# Shaping a minibinder against a strand edge of TsaE

A phenylalanine sits in a loop of TsaE, just ahead of a β-strand whose backbone is available for pairing. This bacterial protein, which helps make the tRNA modification threonylcarbamoyladenosine, is the target of an 80-residue minibinder. All structures and mutation effects here come from computation, not from experiment.

Target sequence: MEDLLLHSKSPSETIRLGKRIGKRLQEGDVIALVGELGTGKTQLIKGLASGVGVKRASYLTSPSFVLVNEYIGKIPFYHIDLYRIKDEREAEGLGLEDYFQGKGVTAIEWADKIPSLLPVELLSISLYYTGKQTRSIELVAKGERYEELLNTLRSELRVLGSESLF

Starting binder: LLTRRQVNEYRAARVAMVARQNPGLRLAVEVTERRLPADDPDQALLLVRVSVTVTDPDGNEELERHTFFARLRVADADAN

Co-folded model of the target and the binder:
């Protein structure tokens, strides 16, 4: 299991990081996002969708109910937001696992609300406040596919040469 | 849990938002309901699934689909 810790100085940098990750995503990838309200989960997901090729990713928004938004990029992109879920019981029976097993990329906000429903292998991304507009973004790979993804991202970022550049 | 009125109001607001974000595109709205199992009929829930599909102007290609869920208690289905 390998971690990658990144820093973002602005919402724009968070979106750019998401885009770099999104360009490396492939069919069946599941991204679990965790973080306090307002840390930038939706901004990162806008980046992910853009990287997968969703044309109007800037219009992506977080809903007030359990929502699944499906977008068409190079492959399908599924955005699930569990903000309104009180516990796993409310998520059971919604058919969310069909997205995880589907042919697209699934990005899940508030994924820690359904720990038992998530796939064993996934990319976990945790966002933390470090300042008013600055964030710490921790990527944790669970599974060989995601370890390879993180290794690719590390190599790409090393070539760019800056901890603040995405 | 929500009332039927609240679900309908939310549905209308979301459809309007999707329409504003996708000018010139076709929208289709599908609403389905499924009764969730319950031991007590008075505690029975309905799962309401609302899907808004965005297609190109000619209706040939699905571009986006926005799905949201609401749970209603059967006894609350007609509440204002």
């Amino acid at each position: 299991m390998e971690d990658l810790l990144l820093h973002s100085k602005s919402p724009s940098e968070t979106i750019r990081l998401g885009k770099r990750i999104g360009k490396r995503l492939q069919e069946g990838d599941v991204i679990a996002l965790v973080g306090e309200l307002g840390t930038g989960k939706t901004q990162l997901i806008k980046g992910l969708a853009s990287g997968v090729g969703v044309k109007r990713a800037s219009y992506l928004t977080s809903p007030s109910f359990v929502l699944v938004n499906e977008y068409i990029g190079k492959i399908p992109f599924y955005h699930i937001d569990l903000y309104r879920i009180k516990d796993e019981r409310e998520a059971e029976g919604l058919g969310l696992e069909d997205y995880f097993q589907g042919k697209g990329v699934t990005a899940i906000e508030w994924a820690d609300k359904i720990p038992s429903l998530l796939p064993v292998e996934l990319l976990s991304i945790s966002l933390y406040y470090t300042g008013k507009q600055t964030r710490s973004i921790e990527l944790v790979a669970k599974g060989e596919r995601y370890e390879e993804l993180l290794n690719t991202l590390r190599s790409e970022l090393r070539v760019l040469g800056s901890e603040s550049l995405f | 849990l929500l009332t039927r009125r609240q679900v309908n109001e939310y549905r209308a607001a979301r459809v309007a938002m999707v329409a504003r974000q996708n000018p010139g595109l076709r929208l289709a709205v599908e609403v389905t309901e499924r009764r969730l199992p319950a031991d007590d009929p008075d505690q029975a829930l309905l799962l309401v699934r609302v899907s808004v599909t965005v297609t190109d102007p000619d209706g040939n290609e699905e571009l986006e689909r926005h799905t949201f869920f609401a749970r209603l208690r059967v006894a609350d289905a007609d509440a204002n």

In the starting model, the binder's third strand pairs with the target through backbone hydrogen bonds to V66, V68, E70 and I72. The binder's first helix lies against the loop carrying that phenylalanine, F65. Each variant is made from the running best, initially this starting design, and compared with it.

## The F65 loop and the paired strand

Y10R, in the binder's first helix, leaves the modelled interface about as good as before. The tyrosine rests against target F65, whereas the arginine finds no lasting partner. The aromatic contact therefore seems dispensable here. The mutation is not kept.

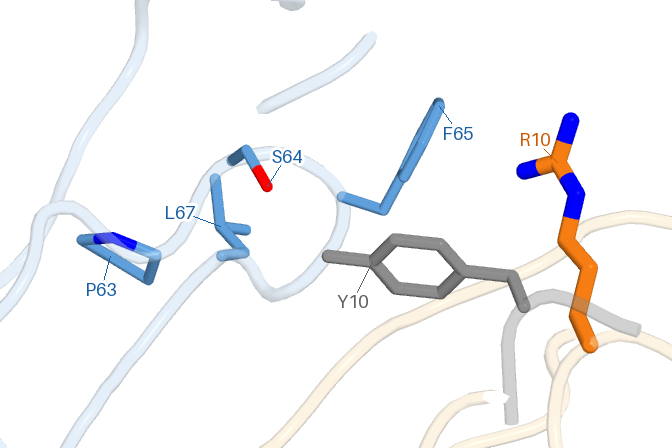
Binder mutation Y10R, with the old side chain in gray, the new one in orange, and target P63, S64, F65 and L67 in blue. The close-ups each come from a single predicted structure, whose polar contacts are dashed; the discussion ignores those that don't recur across predictions.

E64K, on the third strand, gives a poorer predicted binder and is dropped. The glutamate lies against target Y71, but with lysine the binder cannot be placed reliably. Target R56 is nearby, so reversing the charge may introduce repulsion.

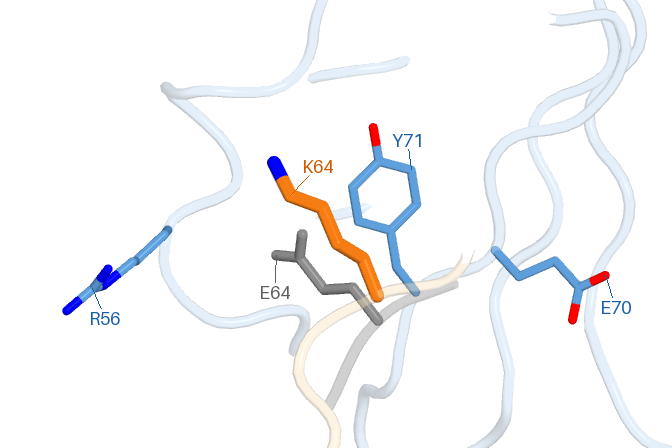
Binder mutation E64K beside target R56, E70 and Y71.

With H66F, further along that strand, the modelled interface deteriorates. The histidine nestles against target N69 and Y71 and hydrogen-bonds to N69, while the variant has no dependable binding arrangement. Phenylalanine offers a ring without polar atoms, which suggests that the hydrogen bond or the smaller ring matters. Histidine stays.

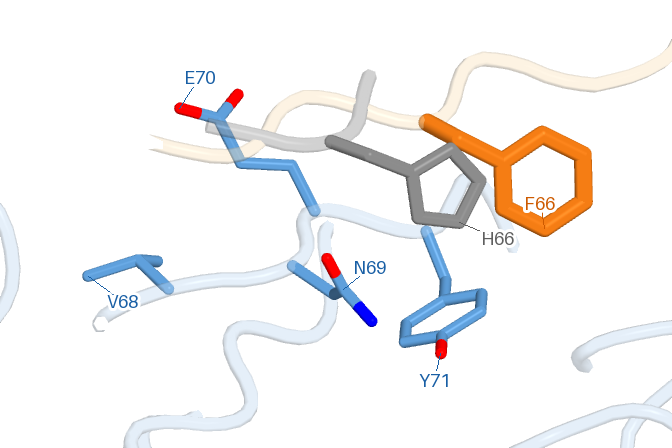
Binder mutation H66F with target V68, N69, E70 and Y71.

Back on the helix, Y10F makes no appreciable difference and is set aside. Although only a hydroxyl is removed, the ring no longer stays against target F65. Elsewhere, binder E64 gains a salt bridge to target R56, which may offset the loss.

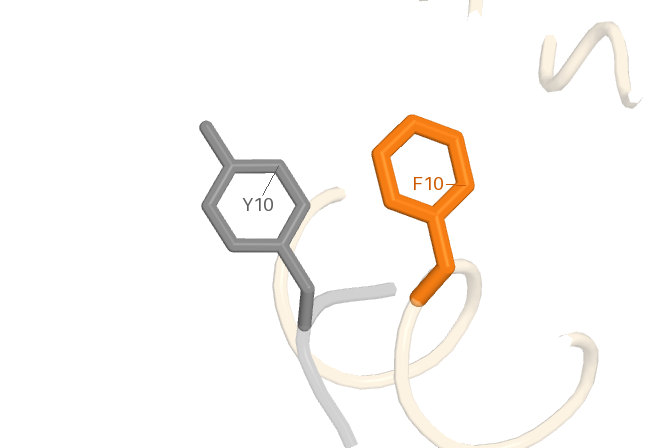
Binder mutation Y10F, with the old binder laid onto the new pose and no target residue near enough to draw.

Y10L is neither a better nor a poorer predicted binder. Leucine takes over the tyrosine's contact with target F65, and binder R14 settles against target V66. An aliphatic side chain can apparently stand in for the ring, but without advantage, so the starting design remains the running best.

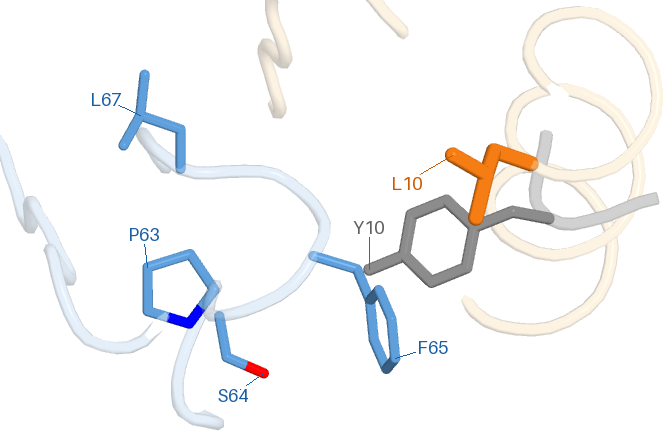
Binder mutation Y10L near target P63, S64, F65 and L67.

The modelled interface deteriorates with R71N, toward the end of the third strand. The arginine lies along target E90 and hydrogen-bonds to its backbone, whereas the variant's placement is uncertain. Asparagine can also donate hydrogen bonds but is probably too short to span this gap. Arginine is retained.

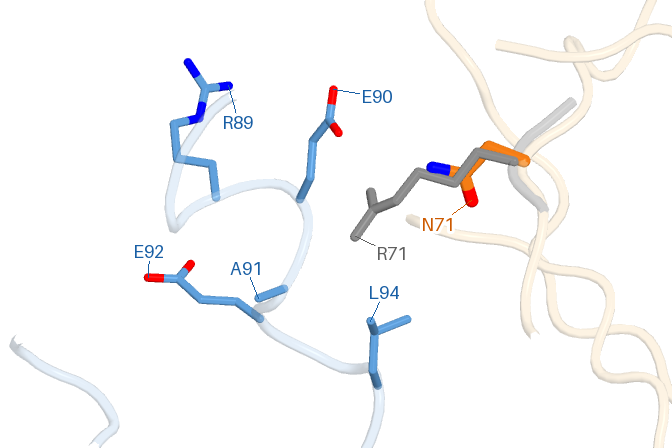
Binder mutation R71N, with the variant laid onto the earlier design's pose near target R89, E90, E92 and L94.

## The helix face and the strand around target E70

R14V, in the first helix, yields a better predicted binder. The arginine only grazes target L67, while valine sits against target V66, and binder T67 gains a backbone hydrogen bond to target L67. A compact nonpolar side chain plausibly suits this hydrophobic patch and lets the strands pair more closely. This variant becomes the running best.

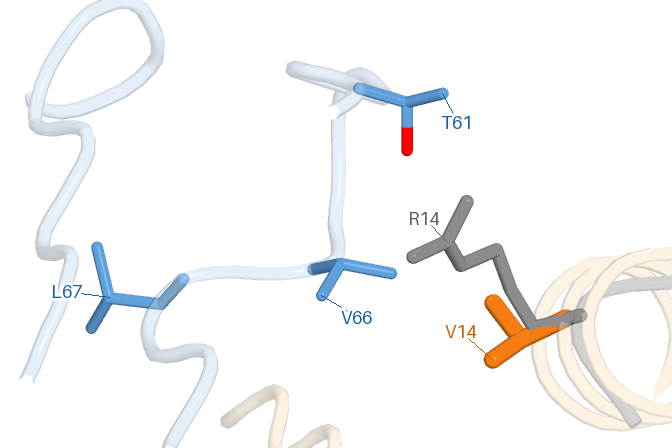
Binder mutation R14V with target T61, V66 and L67.

Q21E/T67S changes the helix and the third strand together, and the modelled interface deteriorates. Binder position 21 goes from brushing target Y59 and T61 to brushing T61 alone, and serine preserves the threonine's backbone bonds to target L67 and V68. Binder R49 gains a salt bridge to target E70, but binder V14 loses its contact with target V66. Serine favors strands less than β-branched threonine does, which could contribute, although the two mutations are not separated here. Neither is kept.

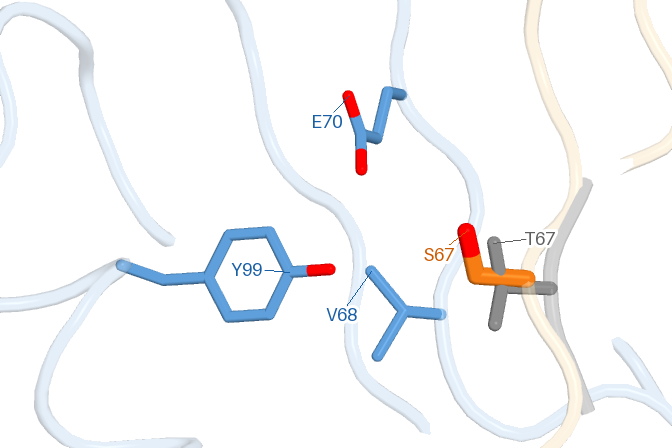
Binder mutation T67S, from Q21E/T67S, with target V68, E70 and Y99.

Y10F/N22Y, altering the helix and the loop after it, is a much poorer predicted binder and is discarded. In the running best, Y10 touches target F65 and N22 hydrogen-bonds to target R56. The variant gives no trustworthy model of the complex. A bulky tyrosine might disrupt the polar contact, but Y10F has been tried alone only before R14V, so either mutation could be responsible.

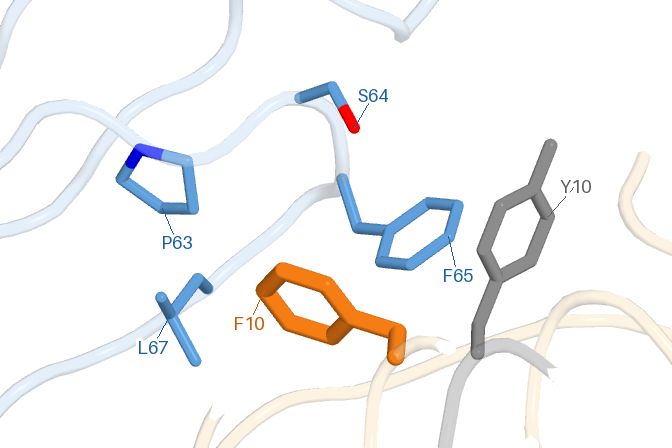
Binder mutation Y10F, from Y10F/N22Y, near target P63, S64, F65 and L67.

R65H, on the third strand, makes the modelled interface deteriorate sharply. The arginine pairs with target E70 through the backbone and also lies against it, while histidine leaves the binder without a well-defined position. A shorter, mostly uncharged side chain is probably a poor match for this acidic neighbor. Arginine stays.

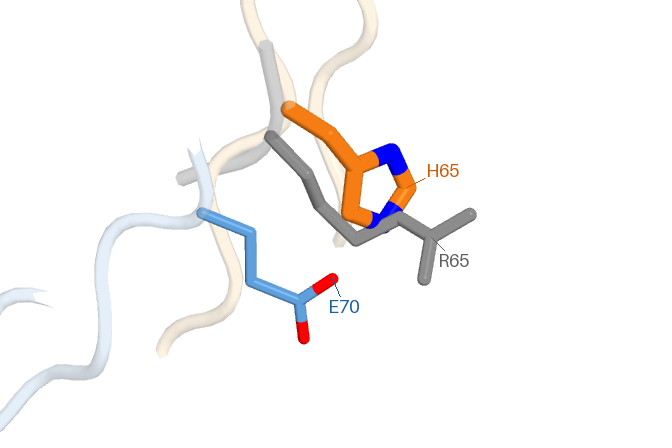
Binder mutation R65H beside target E70.

Y10R is now made in the helix carrying V14, and the modelled interface improves greatly. Arginine rests against target F65 just as the tyrosine does, so the contacts alone do not explain the size of the gain, though a cation–π interaction is possible. The same mutation has no effect in the starting design, which differs only by R14V. Perhaps arginines at positions 10 and 14, a helical turn apart, repel or crowd each other. A mutation's value can thus depend on its neighbors. The running best now carries Y10R/R14V.

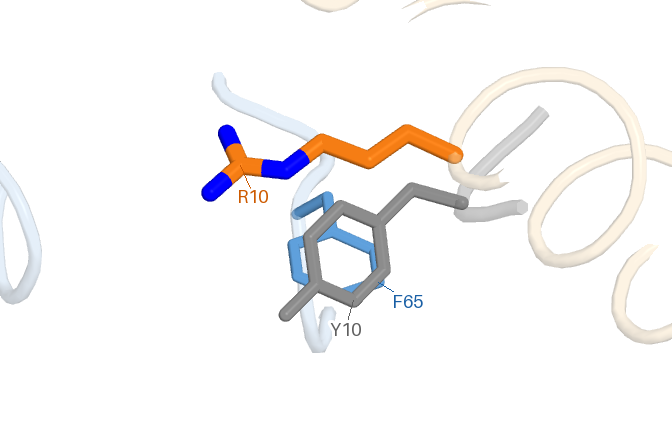
Binder mutation Y10R beside target F65.

On the third strand, R65Q produces a far poorer predicted binder and is rejected. In the current running best, R65 forms a salt bridge with target E70. Glutamine maintains the backbone pairing and the close contact with E70, but has no charge to offer it, which points to an electrostatic cause.

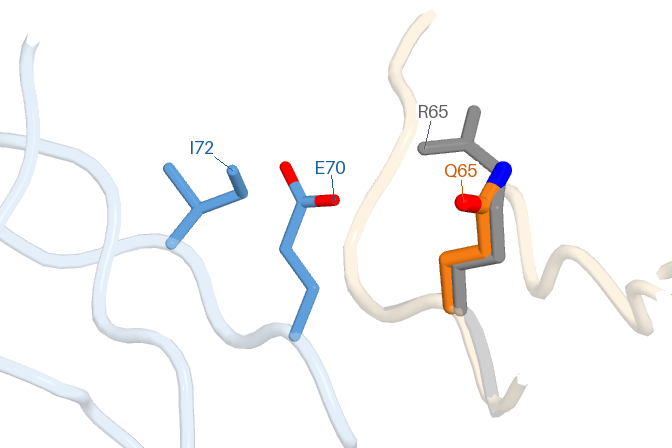
Binder mutation R65Q with target E70 and I72.

With R65K, the modelled interface holds level. Lysine also keeps the pairing and contact with target E70 while losing the salt bridge, so that particular bond cannot be the whole explanation. Taken together, histidine, glutamine and lysine suggest that a long, positively charged side chain near E70 is what counts. The running best keeps R65.

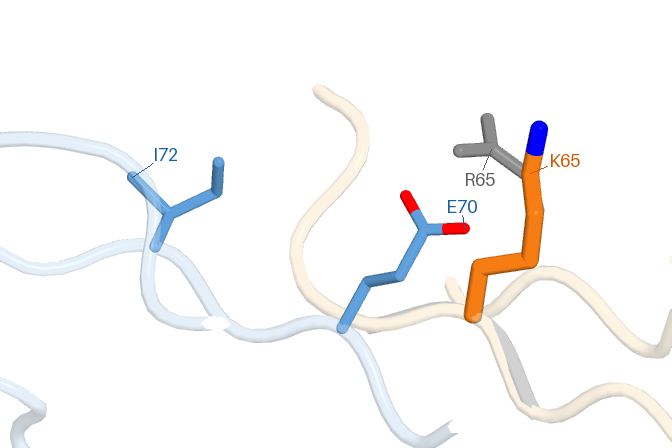
Binder mutation R65K with target E70 and I72.

## The surface from target R56 to P63

Q21E/V31T, in the helix and first strand, leaves predicted binding essentially unchanged. Binder position 21 trades a hydrogen bond to target T61 for a backbone hydrogen bond to target R56, and position 31 has no persistent target contact as either residue. The pair is not carried forward. Its tolerance of Q21E hints that T67S causes the earlier setback, although the backgrounds differ.

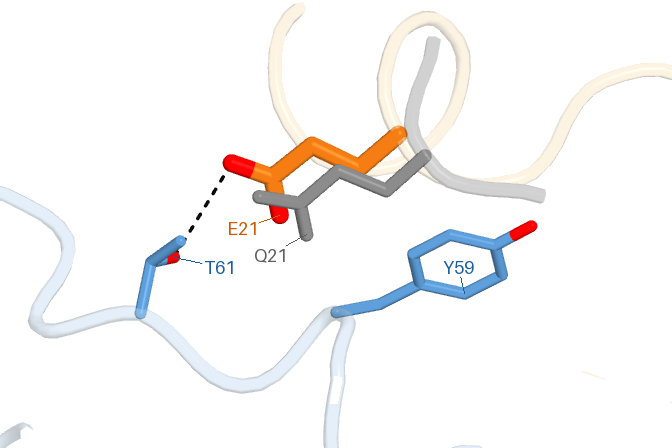
Binder mutation Q21E, from Q21E/V31T, with target Y59 and T61.

M17V/E64Q, in the helix and third strand, improves the modelled interface. The methionine only skims target V66, whereas valine fits against target P63. Glutamine keeps the glutamate's contact with target Y71 but gives up its salt bridge to target R56. Also lost are the hydrogen bond from binder N22 to target R56 and the salt bridge from binder R65 to target E70. New nonpolar packing may outweigh these losses, but neither mutation can be credited alone. Both join the running best.

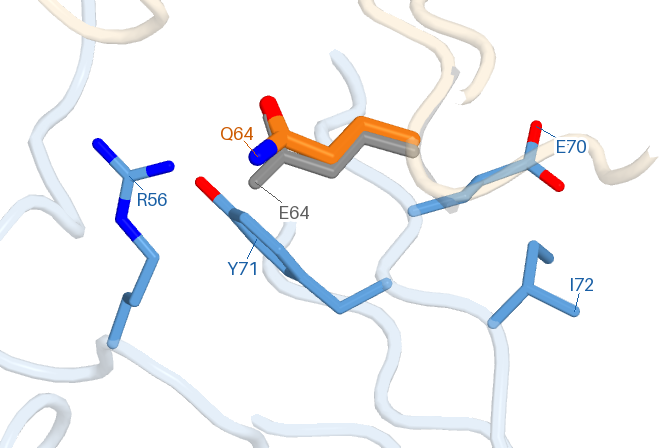
Binder mutation E64Q, from M17V/E64Q, with target R56, E70, Y71 and I72.

L25S, in the loop after the helix, gives a comparable predicted binder and is not adopted. Neither leucine nor serine engages the target consistently, which probably explains why the change in size and polarity matters so little.

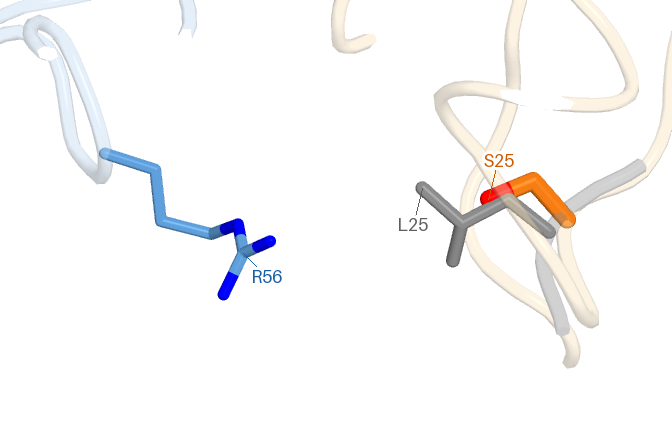
Binder mutation L25S with target R56.

## The interface as a whole

The overall best design carries Y10R/R14V/M17V/E64Q. It is a far better predicted binder than the starting design, and its interface is modelled with confidence.

Final binder: LLTRRQVNERRAAVVAVVARQNPGLRLAVEVTERRLPADDPDQALLLVRVSVTVTDPDGNEELQRHTFFARLRVADADAN

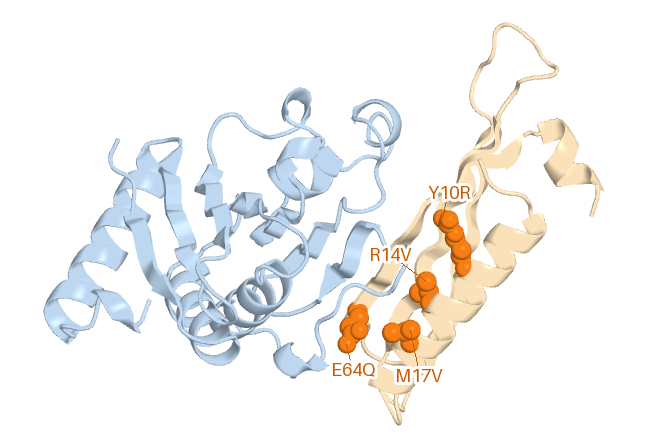
The whole final complex, with the target in pale blue, the binder in pale orange and side chains that differ from the start as orange spheres.

The predictions favor a binder that extends the target's sheet, with binder L63, R65 and T67 pairing through their backbones with target I72, E70, V68 and L67. Along this strand, they favor a long cationic side chain at binder position 65, a hydrogen-bonding histidine at 66 against target N69, and an arginine at 71 that reaches target E90. Binder L47 and F69 cover target L94, and binder R34 bonds to the backbone of target G93, though these positions are untested.

On the binder's helix, the favored combination is compact nonpolar residues at 14 and 17, facing target V66 and P63, with arginine at 10 against target F65. That arginine helps once V14 is present, and it lies in the final model near the like charge of target R84. Valine at 17 is supported only together with neutral glutamine at 64.

The models argue against lysine at binder position 64, histidine or glutamine at 65, phenylalanine at 66 and asparagine at 71, and against the pairs Q21E/T67S and Y10F/N22Y. Overall, they favor preserving the charge, polarity and reach of binder residues 65, 66 and 71 while fitting the helix to the target's hydrophobic loop.